# Reshaping a nanobody against YbeY

A tyrosine sits on a helix of the bacterial endoribonuclease YbeY, offering a binder both an aromatic ring and a hydroxyl group. Around it lies a mix of hydrophobic, polar and charged side chains, the site addressed by the nanobody described here. All structures and binding outcomes below came from computation, not from measurement.

Target sequence: MNTGKFNRVNFEINKLTPDKTSVVFLKKIAENTVKIIKLKGFNEISIAIVCNTRMKNLNRKYRGKNETTDVLAFDYGEIFICLPQAKRQAKKIKHSLKKELAILLIHGILHLAGYNDRTKSGYNKMVKLQEDLCQRTI

Starting nanobody: QVQLQESGGGLVQAGGSLRLSCKASGITFSTYWMTWYRQAPGKERELVALINDVGGINTVDSVKGRFTISRDNVQNTVYLEMNNLKPEDTAVYYCNAFNLRTGLDYWGQGTQVTVSS

Computed backbone of the complex, before any changes:
């Protein structure tokens, strides 16, 4: 039976700057996340792993901030993750790059689902869900 | 040389419709993210709608359902269909072309939209 309500979301992962983290691992994180939060309204989600320059261009142009950031999500279903920023954050927090990329990917998907971190309640809910999802898949 | 030429602005009564066009030359249009911005008097320029190089669309909440962005890569033109216009929509509307890979960023000169009550 074809049930259009729960059509599988297709993930495309584009590494525009190379790293060792498995595409299969990142797809598994994304798949588990959308399944658990029951994300709707997307047939495809694209994830791009980018360098500082490209992320700074995006953040300046579309968020008005002349600086790099770790993750940006666009409502049409694209998530950009800055690899150098993720590396710096992983070192600072003392966990693997693999875990940091997973957290940032989950964060991007939660934003596509309408979660926000502008309120303390929303922030706390997002952080808790991110950690829970990360533990289930790593 | 790169040119972005907006047209279709004007004076319209509240509830009316306008269609803005922006014709691009001097770029490989299909590779650019195209965006409409607007700037009301005394306010900062704000993003209204974007359409990326593969047809992904992002529209701000204040105009969602009323404004529709589209592109024609054969005519090198991006459009903004504006329906149910309100006085708050009064602004100069600017076309923008942005290349994500190179960071190249071009602006049109703007077209005035005025919505009277």
């Amino acid at each position: 039976m074809n049930t259009g309500k729960f059509n599988r979301v297709n993930f495309e992962i584009n590494k525009l700057t190379p790293d060792k983290t498995s595409v299969v691992f990142l797809k598994k994180i994304a798949e588990n996340t959308v399944k658990i939060i029951k994300l709707k309204g997307f047939n495809e989600i694209s994830i791009a792993i980018v360098c500082n320059t490209r992320m700074k261009n995006l953040n300046r142009k579309y968020r008005g901030k002349n600086e790099t950031t770790d993750v940006l999500a666009f409502d049409y279903g694209e998530i950009f993750i800055c690899l150098p920023q993720a590396k710096r954050q992983a070192k600072k927090i003392k966990h693997s790059l693999k875990k940091e990329l997973a957290i940032l990917l989950i964060h991007g998907i939660l934003h596509l689902a309408g979660y926000n971190d502008r309120t303390k309640s929303g922030y706390n809910k997002m952080v808790k869900l991110q950690e829970d999802l990360c533990q289930r898949t790593i | 040389q790169v040119q972005l030429q907006e047209s279709g602005g004007g004076l319209v009564q509240a509830g009316g419709s306008l269609r803005l066009s922006c014709k691009a030359s001097g770029i490989t249009f299909s590779t650019y993210w195209m965006t409409w911005y607007r700037q009301a008097p005394g306010k900062e320029r704000e993003l209204v709608a974007l359409i990326n190089d593969v047809g992904g669309i992002n529209t701000v909440d204040s105009v969602k359902g009323r404004f529709t962005i589209s592109r024609d890569n054969v005519q090198n033109t991006v459009y903004l269909e504006m329906n149910n216009l309100k006085p708050e929509d009064t602004a100069v509307y600017y076309c923008n072309a942005f290349n994500l890979r190179t960071g190249l960023d071009y602006w049109g000169q703007g077209t005035q939209v005025t919505v009277s009550s």

Residues are numbered sequentially along each chain, not by an antibody scheme. In the starting model, the binder's W33 in CDR1 lay against target L58, Y62 and F80, while framework L47 and CDR2's L50 also leaned on Y62. In CDR3, F98 covered target N57, K61 and Y62, and L100 met R54 and L58. Target K61 also made a hydrogen bond with binder N96 and a salt bridge with binder D105.

Every change was made in the binder, on the best design so far.

## 1. G56Y

G56Y, in CDR2, was predicted to diminish binding. The glycine had no lasting contact with the target, and the tyrosine variant could not be placed reliably. Glycine permits backbone shapes that other residues resist, so the loop may have needed that freedom.

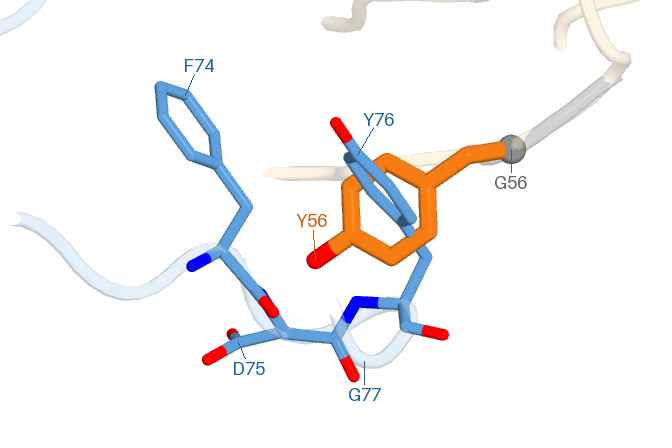
G56Y overlaid on the earlier pose, with the old residue in gray, the new in orange, and target F74, D75, Y76 and G77 in blue. The close-ups each come from a single predicted structure, whose polar contacts are dashed; only those that persist from model to model count as bonds in the text.

## 2. L50I, N96S and F98S

Computed binding went down with L50I in CDR2 plus N96S and F98S in CDR3. The original residues had engaged target N57, K61 and Y62, and no convincing complex formed without them. The serines may have been too short to reach the helix, though no single change could be blamed.

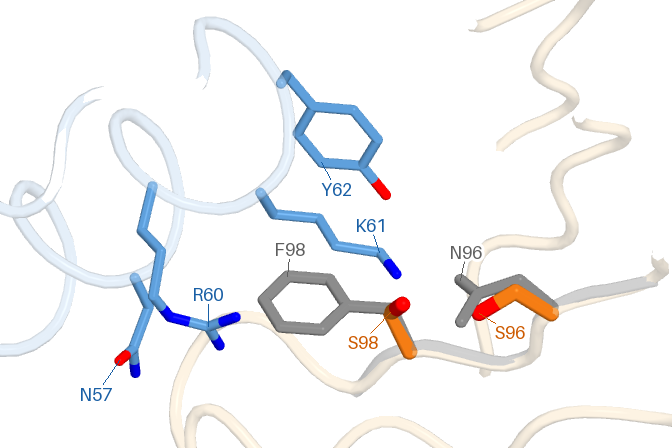
F98S and N96S overlaid on the earlier pose, near target N57, K61 and Y62.

## 3. G56L

The G56L candidate came out behind in the prediction, leaving the starting design in place. Its position on the target was uncertain, and the glycine had no steady contact to lose. Since leucine and tyrosine both fared poorly, limited room or backbone strain seemed a plausible cause.

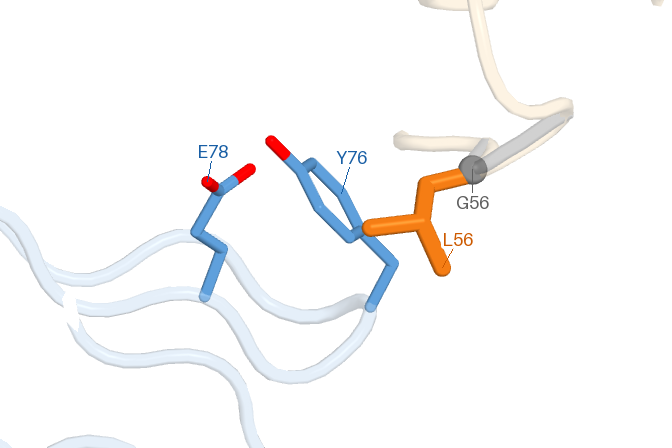
G56L overlaid on the earlier pose, beside target Y76 and E78.

## 4. L50F

L50F was predicted to boost binding and was carried forward. Leucine had reached only target Y62, whereas phenylalanine also met F74 and Y76, suggesting that its ring bridged this aromatic cluster. Elsewhere, binder N52 gained a hydrogen bond to target E78, and binder D105 stopped packing against K61.

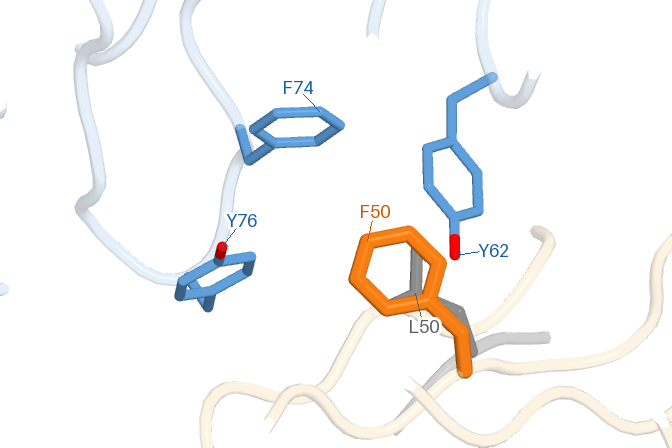
L50F among target Y62, F74 and Y76.

## 5. F50R and I57F

Together, the CDR2 changes F50R and I57F were computed to be unfavorable. Binder F50 had nestled among the target's aromatic rings, while I57 only grazed Y76. The variant had no dependable binding geometry, so the cost could have come from losing one ring or from adding the other.

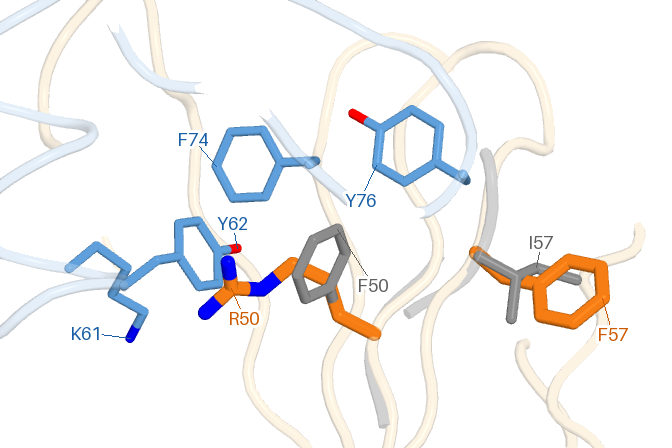
F50R and I57F overlaid on the earlier pose, with target K61, Y62, F74 and Y76.

## 6. F98L

With F98L in CDR3, computed binding went down sharply. Phenylalanine had rested on target N57, K61 and Y62, and with leucine the model could not settle on a complex. This lone change suggested that the helix called for a broad, flat side chain, and that hydrophobicity was not enough.

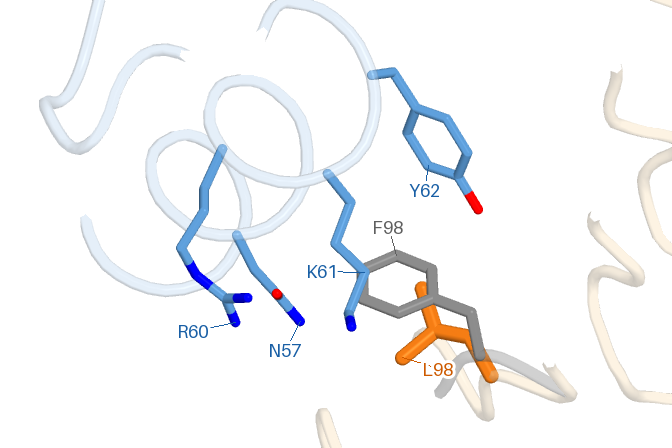
F98L facing target N57, K61 and Y62.

## 7. F50L, G56I and L100W

The combination of F50L, G56I and L100W came out far behind in the prediction, with no trustworthy placement. It removed the ring at 50 and added bulk where glycine had brushed target Y76. It also replaced L100, which touched target L58 and hydrogen-bonded through its backbone to N57. Earlier candidates cast suspicion on the first two changes, so the tryptophan's own effect remained unknown.

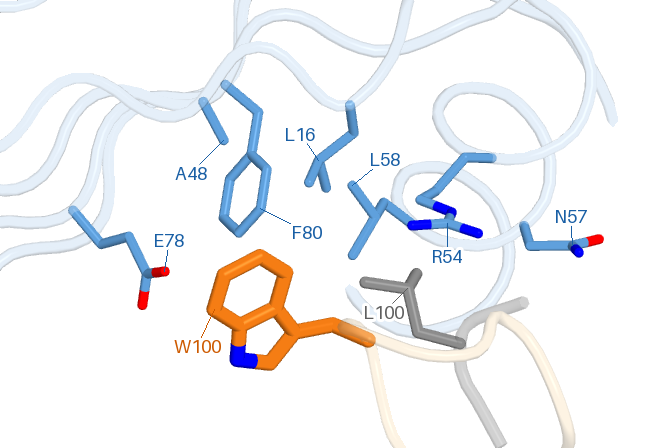
L100W near target L16, R54, N57, L58 and F80.

## 8. T102S

T102S, in CDR3, left computed binding essentially unchanged and was not kept. Threonine had only skimmed target N57, and serine made no persistent contact, although binder R101 now leaned on target R54. The threonine's methyl group apparently mattered little.

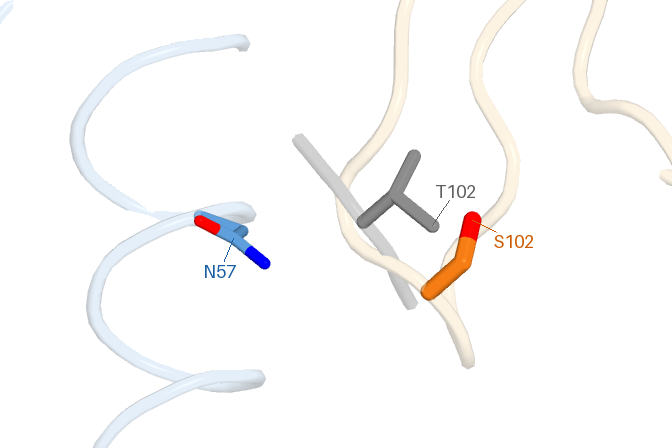
T102S beside target N57.

## 9. F50Y

F50Y was predicted to diminish binding greatly. Phenylalanine had fitted against target Y62, F74 and Y76, yet adding a hydroxyl left the complex poorly defined. A rigid ring may have forced that polar group into a spot lacking room or a hydrogen-bond partner.

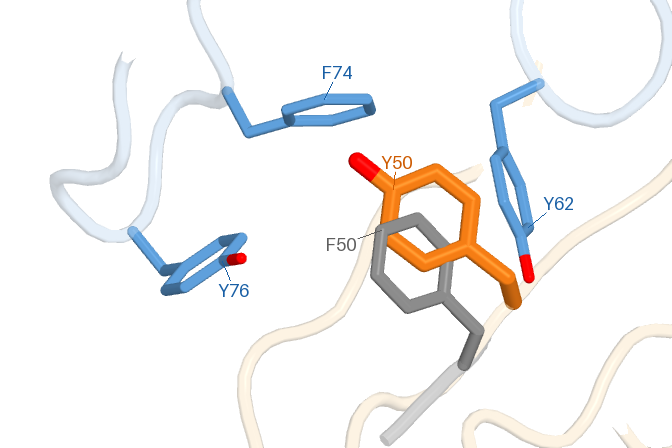
F50Y with target Y62, F74 and Y76.

## 10. F50K

Computed binding went up with F50K, which gave the new best design so far. Lysine traded the aromatic packing for a hydrogen bond to target Y76 and a salt bridge with E78. The nanobody shifted: its W33 and L47 left target Y62, its N52 lost a hydrogen bond to Y76, and its R101 settled against R54.

Lysine's flexibility probably let it find polar partners that tyrosine could not. Arginine carries the same charge, but has a bulkier tip and had been tried only alongside I57F.

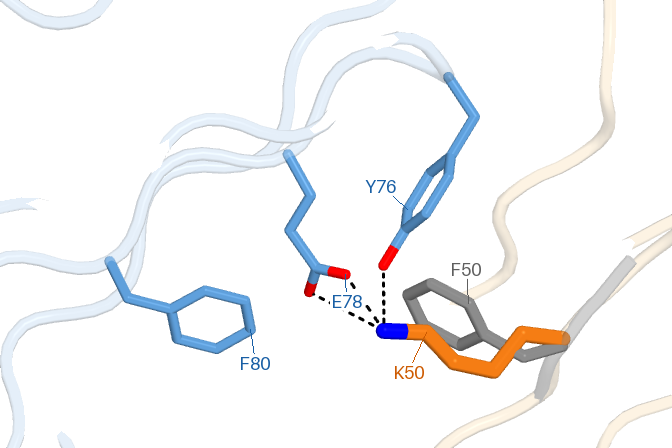
F50K near target Y76, E78 and F80, with the previous binder overlaid on the new pose.

## 11. K50F, V54K and N96D

K50F, V54K and N96D were together computed to be highly favorable, and all were kept. F50 gave up lysine's polar contacts and rejoined target Y62, F74 and Y76. In CDR2, where valine had made no steady contact, K54 formed a salt bridge with target E12. D96 turned the hydrogen bond with target K61 into a salt bridge.

The pose moved again. Binder W33 and L47 returned to Y62, and framework Y37 hydrogen-bonded to the backbone of K61. Binder L100 and R101 lost backbone hydrogen bonds to target N57, and R101 no longer lay against R54.

This design differed from candidate 4 only by V54K and N96D, so matching the target's charges probably drove the gain, although the two contributions could not be separated.

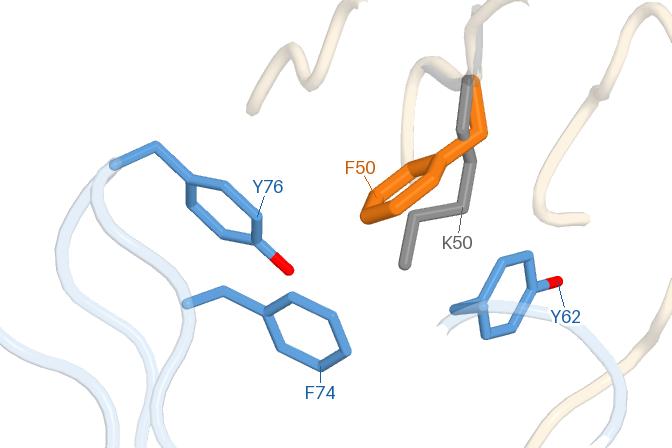
K50F among target Y62, F74 and Y76, with the previous binder overlaid on the new pose.

## 12. K54R, G56K and D105F

The candidate bearing K54R, G56K and D105F fell far behind in the prediction. Binder R54 kept the salt bridge to target E12, added one to E78 and hydrogen-bonded to S46. Binder K56 paired with target E44 and lay against Y76. F105, however, scarcely reached target K61, the aspartate's former salt-bridge partner. Elsewhere, binder T35 gained a hydrogen bond to Y62 and Y37 packed against K61, while N52 lost its hydrogen bond to Y76.

These contacts did not readily explain so large a drop. Losing the acid at 105 or the glycine at 56 may have outweighed the additions.

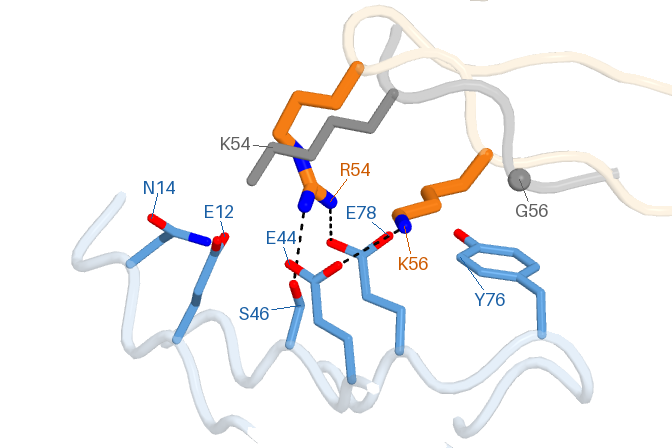
Binder K54R and G56K with target E12, E44, S46, Y76 and E78.

## 13. W33F and F98W

Making W33F in CDR1 and F98W in CDR3 was predicted to boost binding, and both were carried forward. F33 held on to target Y62 and F80 but released L58. W98 covered L58 and Y62 as well as target R54, N57 and K61, which F98 had been touching. Binder T35 gained a hydrogen bond to Y62 and T102 a backbone hydrogen bond to target R54, while L100 lost its packing there.

The smaller ring at 33 may have made room for the larger one at 98, but neither change was tried alone.

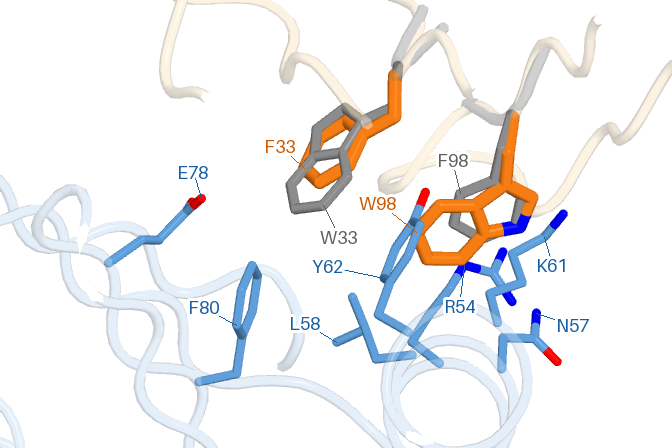
F98W and W33F against target R54, N57, L58, K61, Y62 and F80.

## 14. G103A

G103A, in CDR3, was computed to be unfavorable. Glycine and alanine alike made only glancing contact with target R54. Binder L100 regained its packing on that arginine, but the hydrogen bonds from binder T102 to R54 and from N52 to Y76 disappeared. The added methyl may have acted indirectly, by altering the loop's shape.

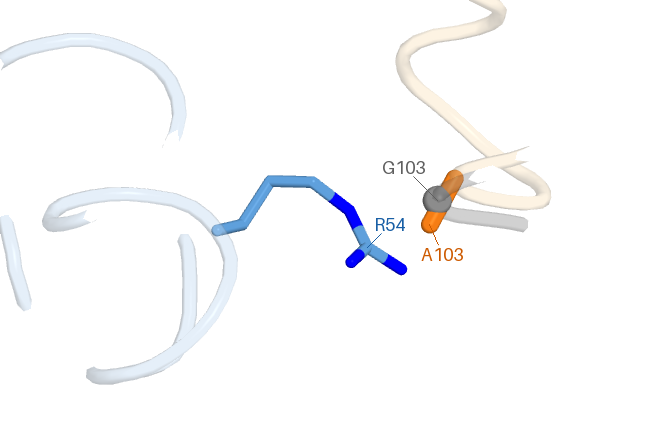
G103A beside target R54.

## 15. F33W, I57T and W98D

Computed binding went down steeply with F33W, I57T and W98D, and no reliable complex emerged. Binder F33 had contacted target Y62 and F80, I57 had grazed Y76, and W98 had stretched along the helix from R54 to Y62. Replacing that broad ring with a small acid was the likeliest cause, consistent with F98L, though it was not isolated.

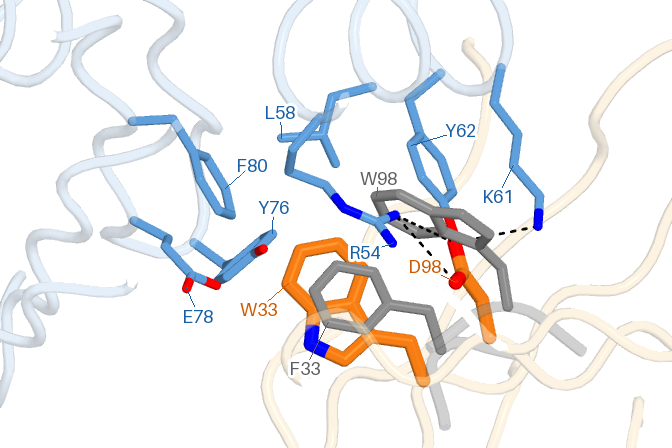
W98D and F33W with target R54, L58, K61, Y62 and F80.

## The resulting design and its lessons

Candidate 13 was the best overall, with a confidently modelled interface and predicted binding far ahead of the start. It carried W33F, L50F, V54K, N96D and F98W.

Final sequence: QVQLQESGGGLVQAGGSLRLSCKASGITFSTYFMTWYRQAPGKERELVAFINDKGGINTVDSVKGRFTISRDNVQNTVYLEMNNLKPEDTAVYYCDAWNLRTGLDYWGQGTQVTVSS

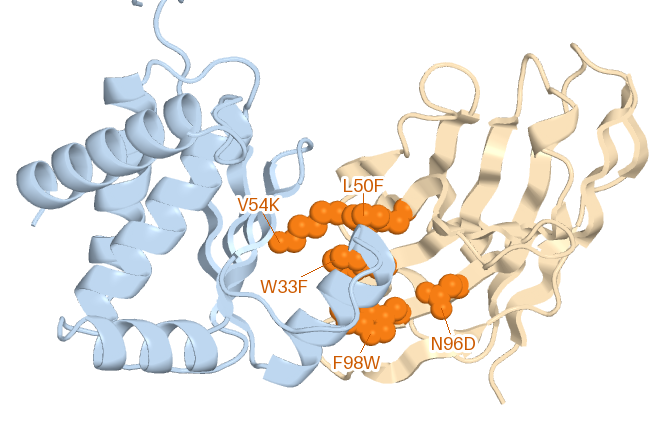
The whole final complex, with the target in pale blue, the binder in pale orange and side chains that differ from the start as orange spheres.

The predictions favored an aromatic core around target Y62: binder F33 reaching F80, F50 joining F74 and Y76, and W98 lying along the helix. Binder T35, L47 and L100 extended this packing. Lysine was a workable alternative at 50, but in a shifted pose.

Around the core, they favored complementary charges, with acids at binder 96 and 105 facing target K61 and a lysine at binder 54 facing E12. Hydrogen bonds completed the modelled interface, linking binder N52 to target Y76 and E78, Y37 to the K61 backbone, and residues 100 to 102, through backbone contacts, to target R54.

The predictions argued against tyrosine at 50, smaller nonaromatic residues at 98, and replacing the glycines at 56 and 103. Extra salt bridges did not guarantee better computed binding, and residues that hardly touched the target could still be worth preserving.